Q: The target is a PLD phosphodiesterase domain-containing protein from Methanobacteriaceae.

Target sequence: MAEDNVDLKLLGQDQLLPWLQHDISQVTRSIMIVGPWLDAYFVAKVLDSMQTTKIGVRFLVRIDGDELIDAKTLSALNLARENLENFQARTIPYLHSKVILLDQAIFYLGSANWYWYSLHKSLETTITGKIDILPGLITEMDRYWEKATPLTREDLRGYHDLEPHQRDPYRYRLK

Starting minibinder: MNMNPKMKEVVEASVKDTLREVMKEEGMPEEEQEAVLARVTELFDQSDYDGLDKFLSDVLKFLQN

Computed backbone of the complex, before any changes:
């Protein structure tokens, strides 16, 4: 059908997670998740939807000055690392984009952060569609990825290995 | 959803931590906060993740209205 490739879908908050999970269930090649912050709830929803843990997943998240990174995001990334066969994560300063790319073919772009509070808050809006109508998005996300600094497995385990009383509930300094 | 016990523990803790912050910020009485957190525990114990999603949405709507 010549006209179906220009469709955009506007998703309200209650629609985002079901639509995203359905599209993730069809992914066969790759997932890229871009957002300043994540939580374990969101990662669990992604893992639950995937056909196989062999699909490559790239996470791009925010890092602040003095190598500080959000603690909930680290916990979520460690969960992903433990459950994905082809896991990669990188950090980049000043990140505020909220983007998911599926098979480099479908995009999600909007205001919602990738954690349960934002996913269920009715005031968030998201658009989704075939990447053909927004090809520059892949280029921009790849540009961010190339500039970003990889997170190592040791970086991710450092926070997890702390005693509960030693953990800052909000932030963790890498190194 | 296929959550092993370790994964359940991490996800449950994350959900509860955020709920505690939101309920405290919105001034929910402690008894109601305890009831909400107990319900989350029950849903994880039952592996009722569809129920969890609906409950989280309902709590947010209640706190905003």
């Amino acid at each position: 059908m010549a006209e179906d490739n220009v469709d955009l879908k506007l998703l309200g908050q209650d629609q985002l997670l079901p639509w995203l999970q359905h599209d993730i269930s069809q992914v066969t090649r790759s997932i890229m998740i871009v957002g300043p912050w994540l939580d374990a709830y969101f990662v669990a929803k992604v893992l639950d939807s995937m056909q196989t843990t062999k699909i490559g997943v790239r996470f791009l998240v925010r890092i602040d000055g003095d190598e500080l990174i959000d603690a909930k995001t680290l916990s979520a990334l460690n969960l992903a690392r433990e459950n994905l066969e082809n896991f990669q994560a990188r950090t980049i300063p000043y990140l505020h984009s909220k983007v998911i790319l599926l098979d480099q073919a479908i995009f999600y772009l909007g205001s919602a952060n990738w954690y349960w509070y934002s996913l269920h808050k009715s005031l968030e809006t998201t658009i989704t569609g075939k990447i053909d109508i927004l090809p520059g998005l892949i280029t921009e996300m790849d540009r961010y990825w190339e500039k970003a600094t990889p997170l190592t497995r040791e970086d991710l385990r450092g926070y997890h290995d702390l005693e509960p009383h030693q953990r800052d509930p909000y932030r963790y300094r890498l190194k | 959803m296929n959550m092993n016990p370790k994964m359940k523990e991490v996800v449950e803790a994350s959900v509860k931590d955020t709920l505690r912050e939101v309920m405290k910020e919105e001034g929910m009485p402690e008894e109601e906060q305890e009831a909400v957190l107990a319900r989350v525990t029950e849903l994880f114990d039952q592996s009722d993740y569809d129920g969890l999603d609906k409950f989280l949405s309902d709590v947010l709507k209640f706190l905003q209205n």

A: All structures and outcomes here are computed predictions, with no experimental confirmation.

Q: In helix 3, binder Leu56 rests against target Trp116. Could Leu56Tyr cost the binder some of its grip?

A: Yes, the predicted grip loosens greatly, so the starting design remains the reference. No reliable pose emerges, but tyrosine may be too bulky here.

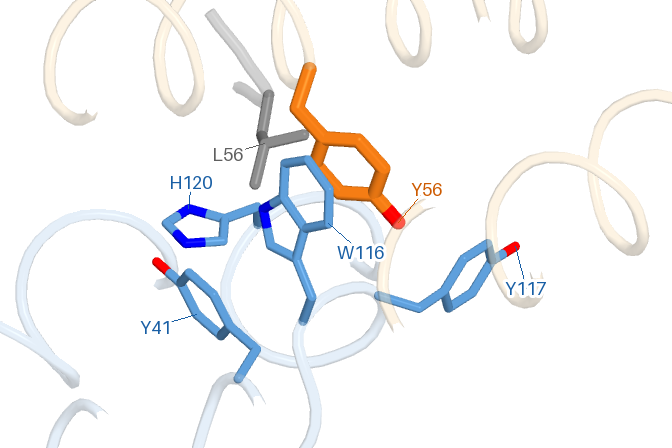
Leu56Tyr is shown near target Tyr41, Trp116, Tyr117 and His120, with the old side chain gray, the new one orange and target residues blue. Throughout, dashed lines are the polar contacts of just the one model drawn; the discussion ignores those that don't recur across predictions.

Q: In helix 1, binder Val22 touches target Tyr117. Is Val22Ala better, worse or the same as the reference?

A: Worse, by prediction. Its placement is uncertain, though alanine is plausibly too short to cover the ring.

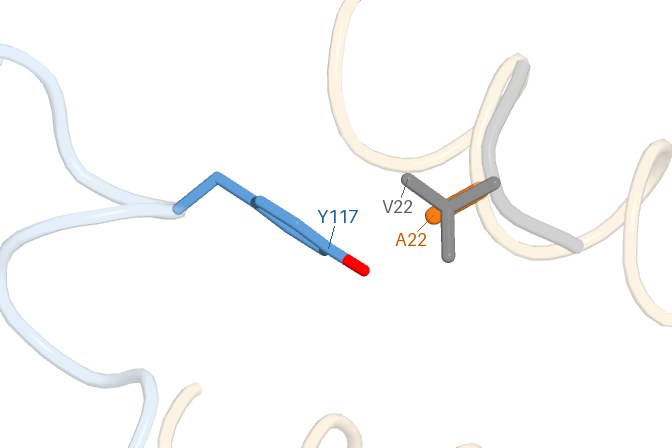
Val22Ala is shown beside target Tyr117.

Q: Nearby, binder Leu19 meets target Trp116. How does Leu19Met bind compared with the reference?

A: It is predicted to bind more weakly. Without a dependable pose, one can only guess that branched leucine fits the ring better than flexible methionine.

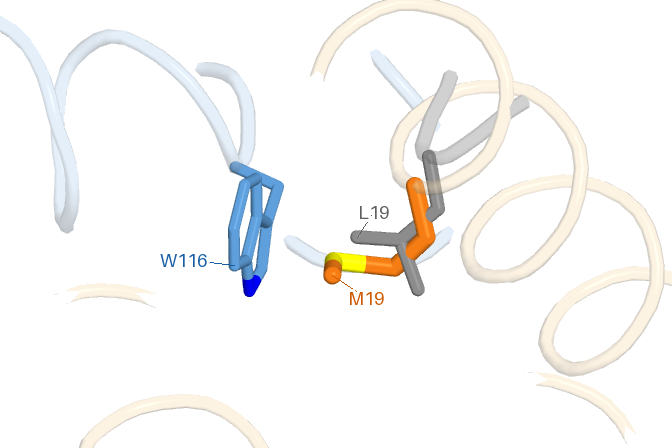
Leu19Met is shown beside target Trp116.

Q: Near the end of helix 3, binder Gln64 grazes target Lys121 and Ser122. Does Gln64Glu make the binder stickier?

A: Yes, it is predicted to be stickier and becomes the reference. Glu64 hydrogen-bonds to target Ser122, probably because a carboxylate accepts that bond more strongly than an amide.

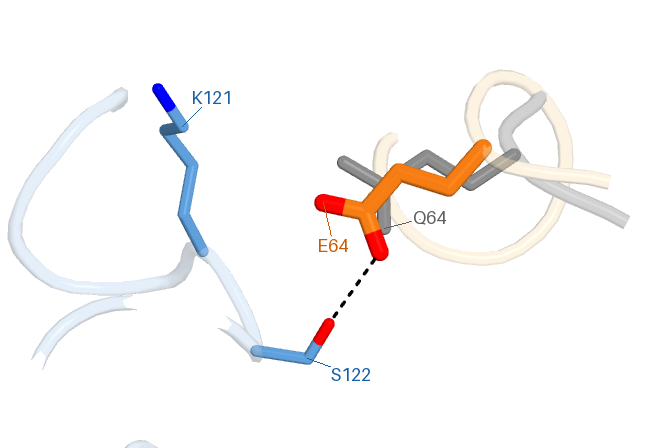
Gln64Glu is shown with target Lys121 and Ser122.

Q: Glu64Asp shortens the side chain bonded to target Ser122. Is it predicted to strengthen or weaken binding?

A: It is predicted to weaken it. Asp64 trades that bond for a salt bridge to target Lys121, which binder Leu60 now also touches. Reaching the serine apparently matters more than pairing charges.

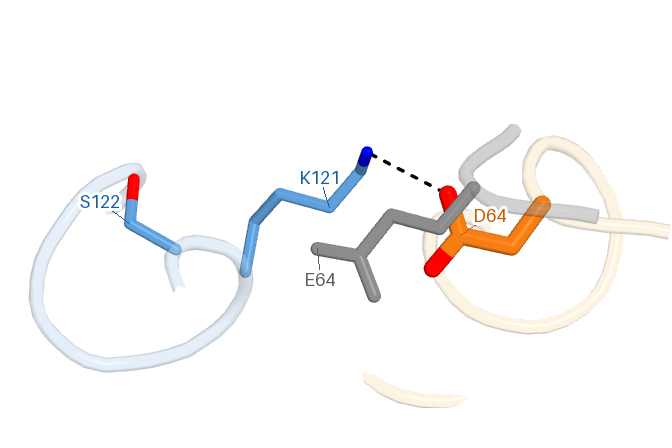
Glu64Asp is shown with target Lys121 and Ser122.

Q: In helix 3, binder Ser57 only brushes target His120. Assess whether Ser57Ile damages binding.

A: It doesn't; predicted binding improves, and the mutation joins Glu64 in the reference. Ile57 settles against target His120, likely giving the ring a broader nonpolar surface.

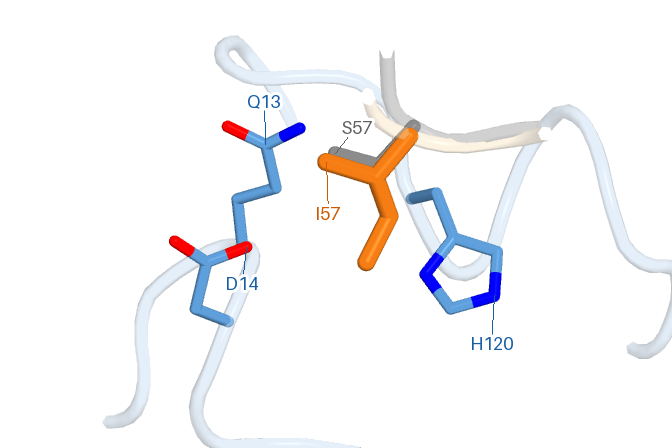
Ser57Ile is shown with target Gln13, Asp14 and His120.

Q: In helix 1, binder Ser14 lightly touches target Asp39, Ala40, Tyr41 and Trp116. Could Ser14Met loosen the grip?

A: Yes, the modelled grip loosens sharply. No trustworthy pose results, but such close surroundings may leave room only for a small residue.

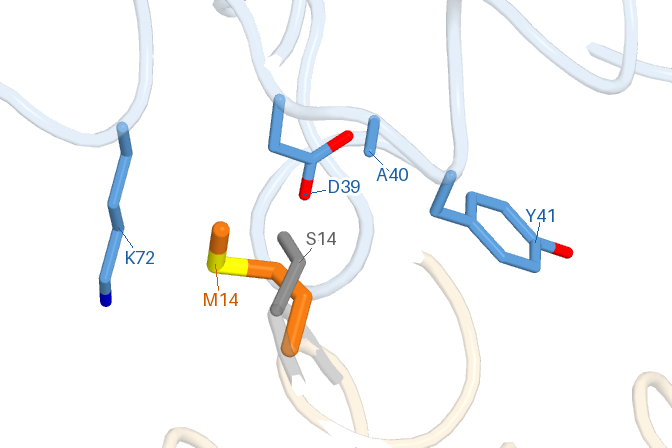
Ser14Met is shown with target Asp39, Ala40, Tyr41 and Lys72.

Q: Glu64Gly removes the side chain that bonds to target Ser122. Is this design better, worse or the same?

A: Far worse, in the prediction. Gly64 merely skims target Lys121, though binder Met1 gains contact with target Ala44. Besides losing the bond, glycine may fray the helix end.

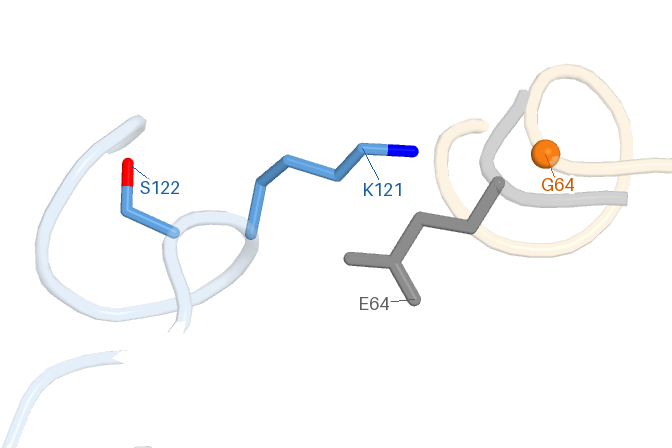
Glu64Gly is shown with target Lys121 and Ser122.

Q: In helix 1, binder Met7 nestles among target Ala44, Leu47 and Leu79. Describe how Met7Val binds.

A: It is expected to bind much more weakly than the reference. Val7 retains only target Leu79, while binder Met1 picks up target Ala44. Valine seems too short to span this hydrophobic patch.

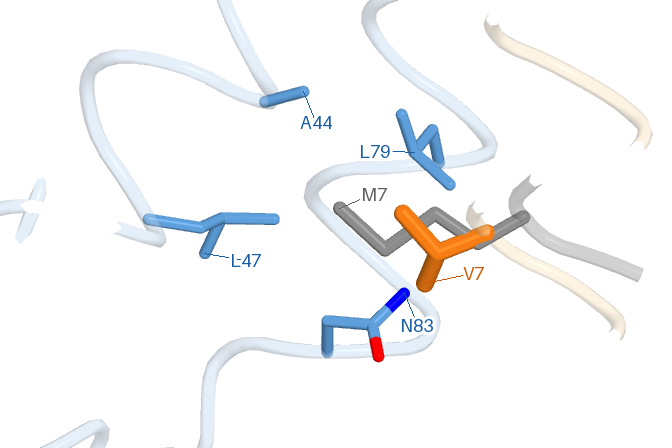
Met7Val is shown with target Ala44, Leu47, Leu79 and Asn83.

Q: Does Met7Tyr, replacing the methionine on that same patch, make the binder stickier?

A: No, it is modelled as far less sticky. Tyr7 keeps methionine's partners, but binder Met1 stops packing against target Asp48. These contacts hardly explain so large a drop; perhaps a rigid, polar-tipped ring fits poorly.

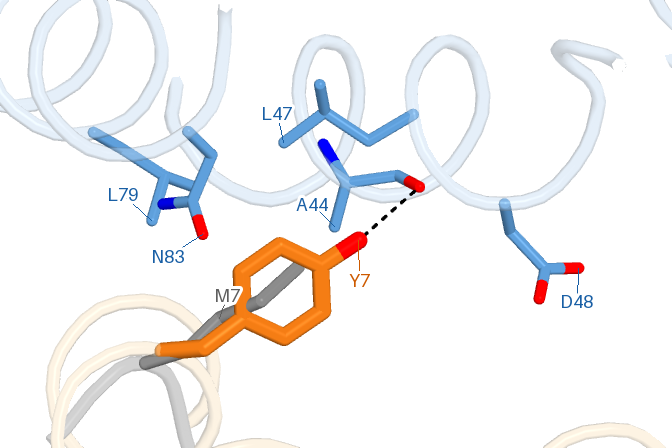
Met7Tyr is shown with target Ala44, Leu47, Asp48 and Leu79.

Q: Does Glu64Ser, putting a small hydroxyl group where glutamate bonds to target Ser122, strengthen or weaken binding?

A: It is predicted to weaken it. Ser64 only grazes target Lys121, suggesting that polarity without reach is insufficient.

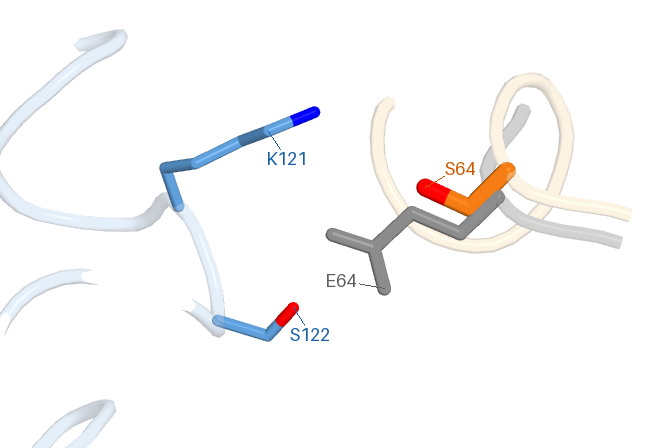
Glu64Ser is shown with target Lys121 and Ser122.

Q: Leu56Ala trims the binder leucine lying against target Trp116. Assess whether it damages binding.

A: It does; predicted binding suffers badly, with no convincing pose. Since tyrosine also loses, this position probably needs a medium-sized hydrophobic residue.

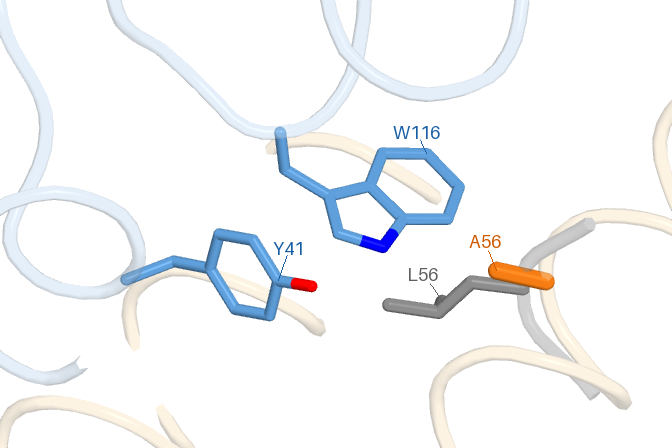
Leu56Ala is shown with target Tyr41 and Trp116.

Q: Binder Ile57 leans on target His120. Could Ile57Leu cost some grip?

A: Yes, the computed grip loosens. Leu57 contacts target Asp14 instead. Binder Met1 gains a backbone hydrogen bond to target Asp48, while binder Lys6 loses its salt bridge to target Glu82. Leucine's branching may steer nonpolar surface away from the ring toward a less suitable, charged partner.

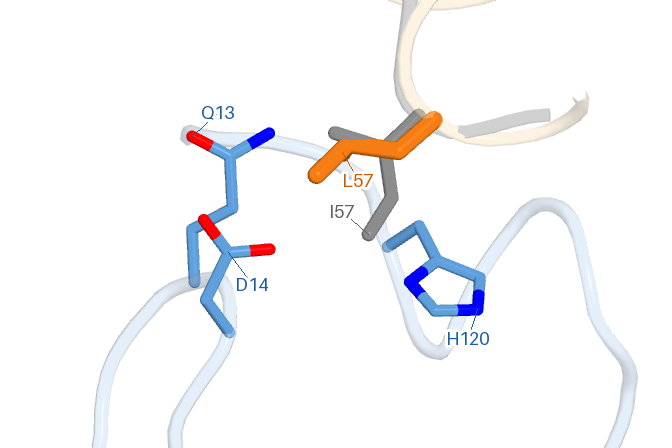
Ile57Leu is shown with target Gln13, Asp14 and His120.

Q: In helix 3, binder Lys61 has no lasting contact with the target. Is Lys61Arg better, worse or the same?

A: Far better, by prediction, making it the reference. Arg61 lies against target Gln13 and Ser122, forms a salt bridge with Asp14 and hydrogen-bonds to the His120 backbone. Its broad guanidinium group likely links partners that lysine cannot hold together. Binder Glu64 also bonds to the target's Ser122 backbone, and binder Leu60 exchanges target Trp116 for Lys121.

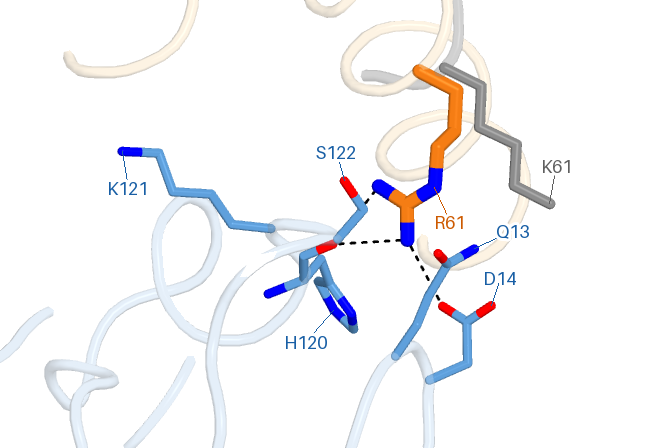
Lys61Arg is shown with target Gln13, Asp14, His120 and Ser122.

Q: Arg61His replaces the center of that network. How does it bind compared with the reference?

A: Much more weakly, in the prediction. His61 touches target Gln13 and hydrogen-bonds to it and Asp14, but loses the salt bridge and the links to target His120 and Ser122. Binder Thr18 also leaves target Tyr117. Histidine probably lacks the necessary length and steady positive charge.

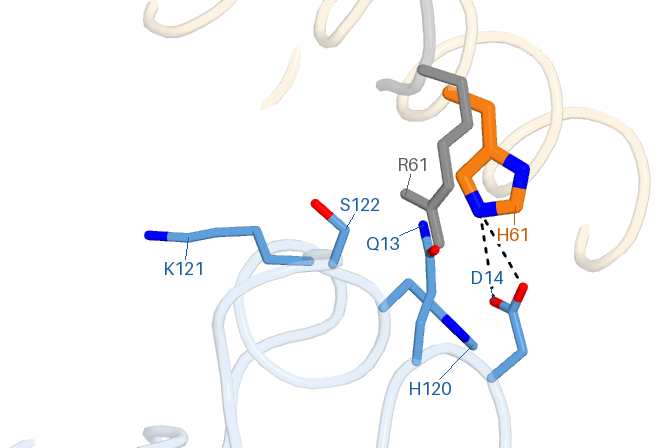
Arg61His is shown with target Gln13, Asp14, His120 and Ser122.

Q: In helix 3, binder Leu60 contacts target Tyr117, His120 and Lys121. Does Leu60Val make the binder stickier?

A: Yes, it is predicted to be stickier and becomes the reference. Val60 keeps those partners and adds target Trp116. Binder Val15 gains target Trp116 and binder Leu56 gains target Tyr41, although binder Thr18 loses target Tyr117. The smaller side chain may let both helices seat more closely.

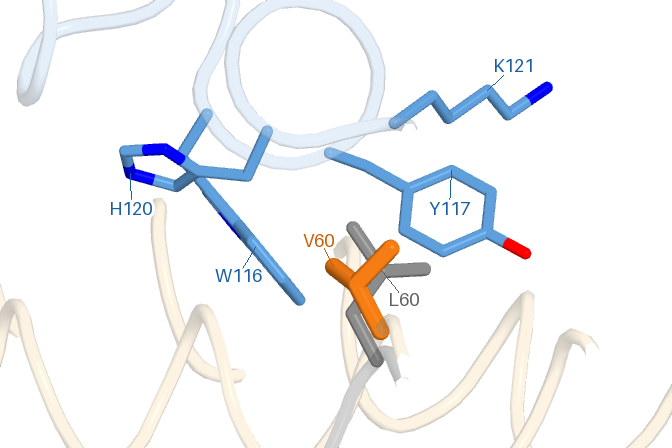
Leu60Val is shown with target Trp116, Tyr117, His120 and Lys121.

Q: In helix 1, binder Val15 sits against target Tyr41 and Trp116, with a backbone hydrogen bond to the latter. Does Val15Tyr strengthen or weaken binding?

A: It is predicted to weaken it greatly. The binder shifts, leaving Tyr15 on target Ala40 and Tyr41, without Trp116. Binder Met1 loses packing with target Lys45 and Asp48, binder Met7 loses target Ala44, and binder Lys6 meets target His160. The large ring probably pushes the helix out of place.

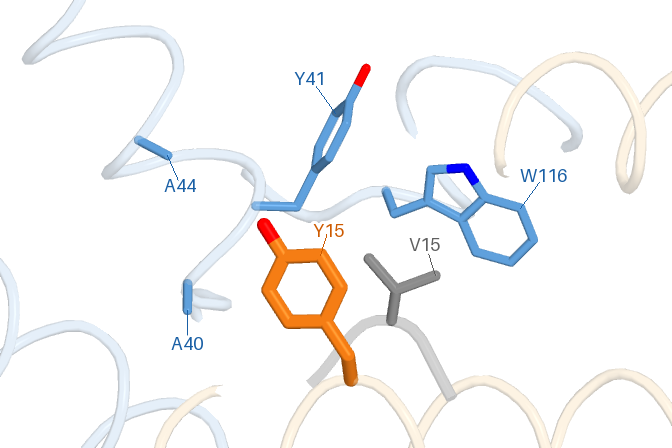
Val15Tyr is shown with target Ala40, Tyr41, Ala44 and Trp116.

Q: Which design is best overall?

A: The one carrying Ser57Ile, Leu60Val, Lys61Arg and Gln64Glu. It is predicted to bind far better than the start, with a confidently modelled interface.

Final sequence: MNMNPKMKEVVEASVKDTLREVMKEEGMPEEEQEAVLARVTELFDQSDYDGLDKFLIDVVRFLEN

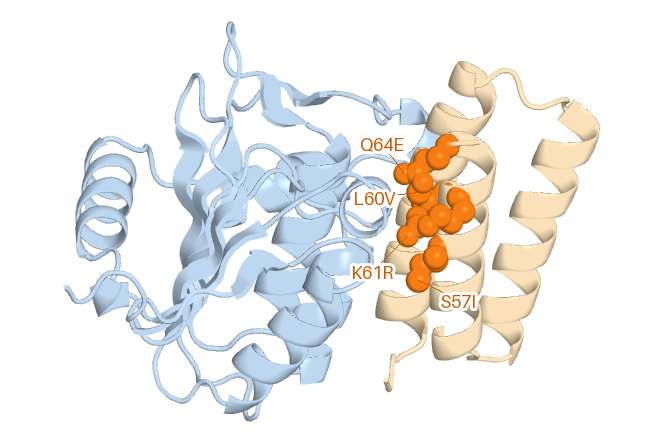
The final complex is shown with the target pale blue, the binder pale orange and the side chains that differ from the start as orange spheres.

Q: What does this target want from a binder?

A: The predictions favor closely fitted aliphatic side chains around target Tyr41, Trp116 and Tyr117, supplied by binder Val15, Leu19, Val22, Leu56 and Val60. They also favor flexible Met7 on the target's Ala44 and Leu79, and beta-branched Ile57 against target His120.

Beside this core, they favor long, charged binder residues: Arg61 to link target Asp14 with the His120 backbone, and Glu64 to reach target Ser122. Modelled salt bridges also join binder Lys6, Glu21 and Asp53 to target Glu82, Lys72 and Lys45, respectively, though no mutation isolates their value.

On the binder, the predictions argue against bulk at 14, tyrosine at 7, 15 or 56, and shorter side chains at 7, 22, 56, 61 or 64. Even at similar size, methionine at 19 and leucine at 57 are disfavored, so shape appears to matter alongside hydrophobicity.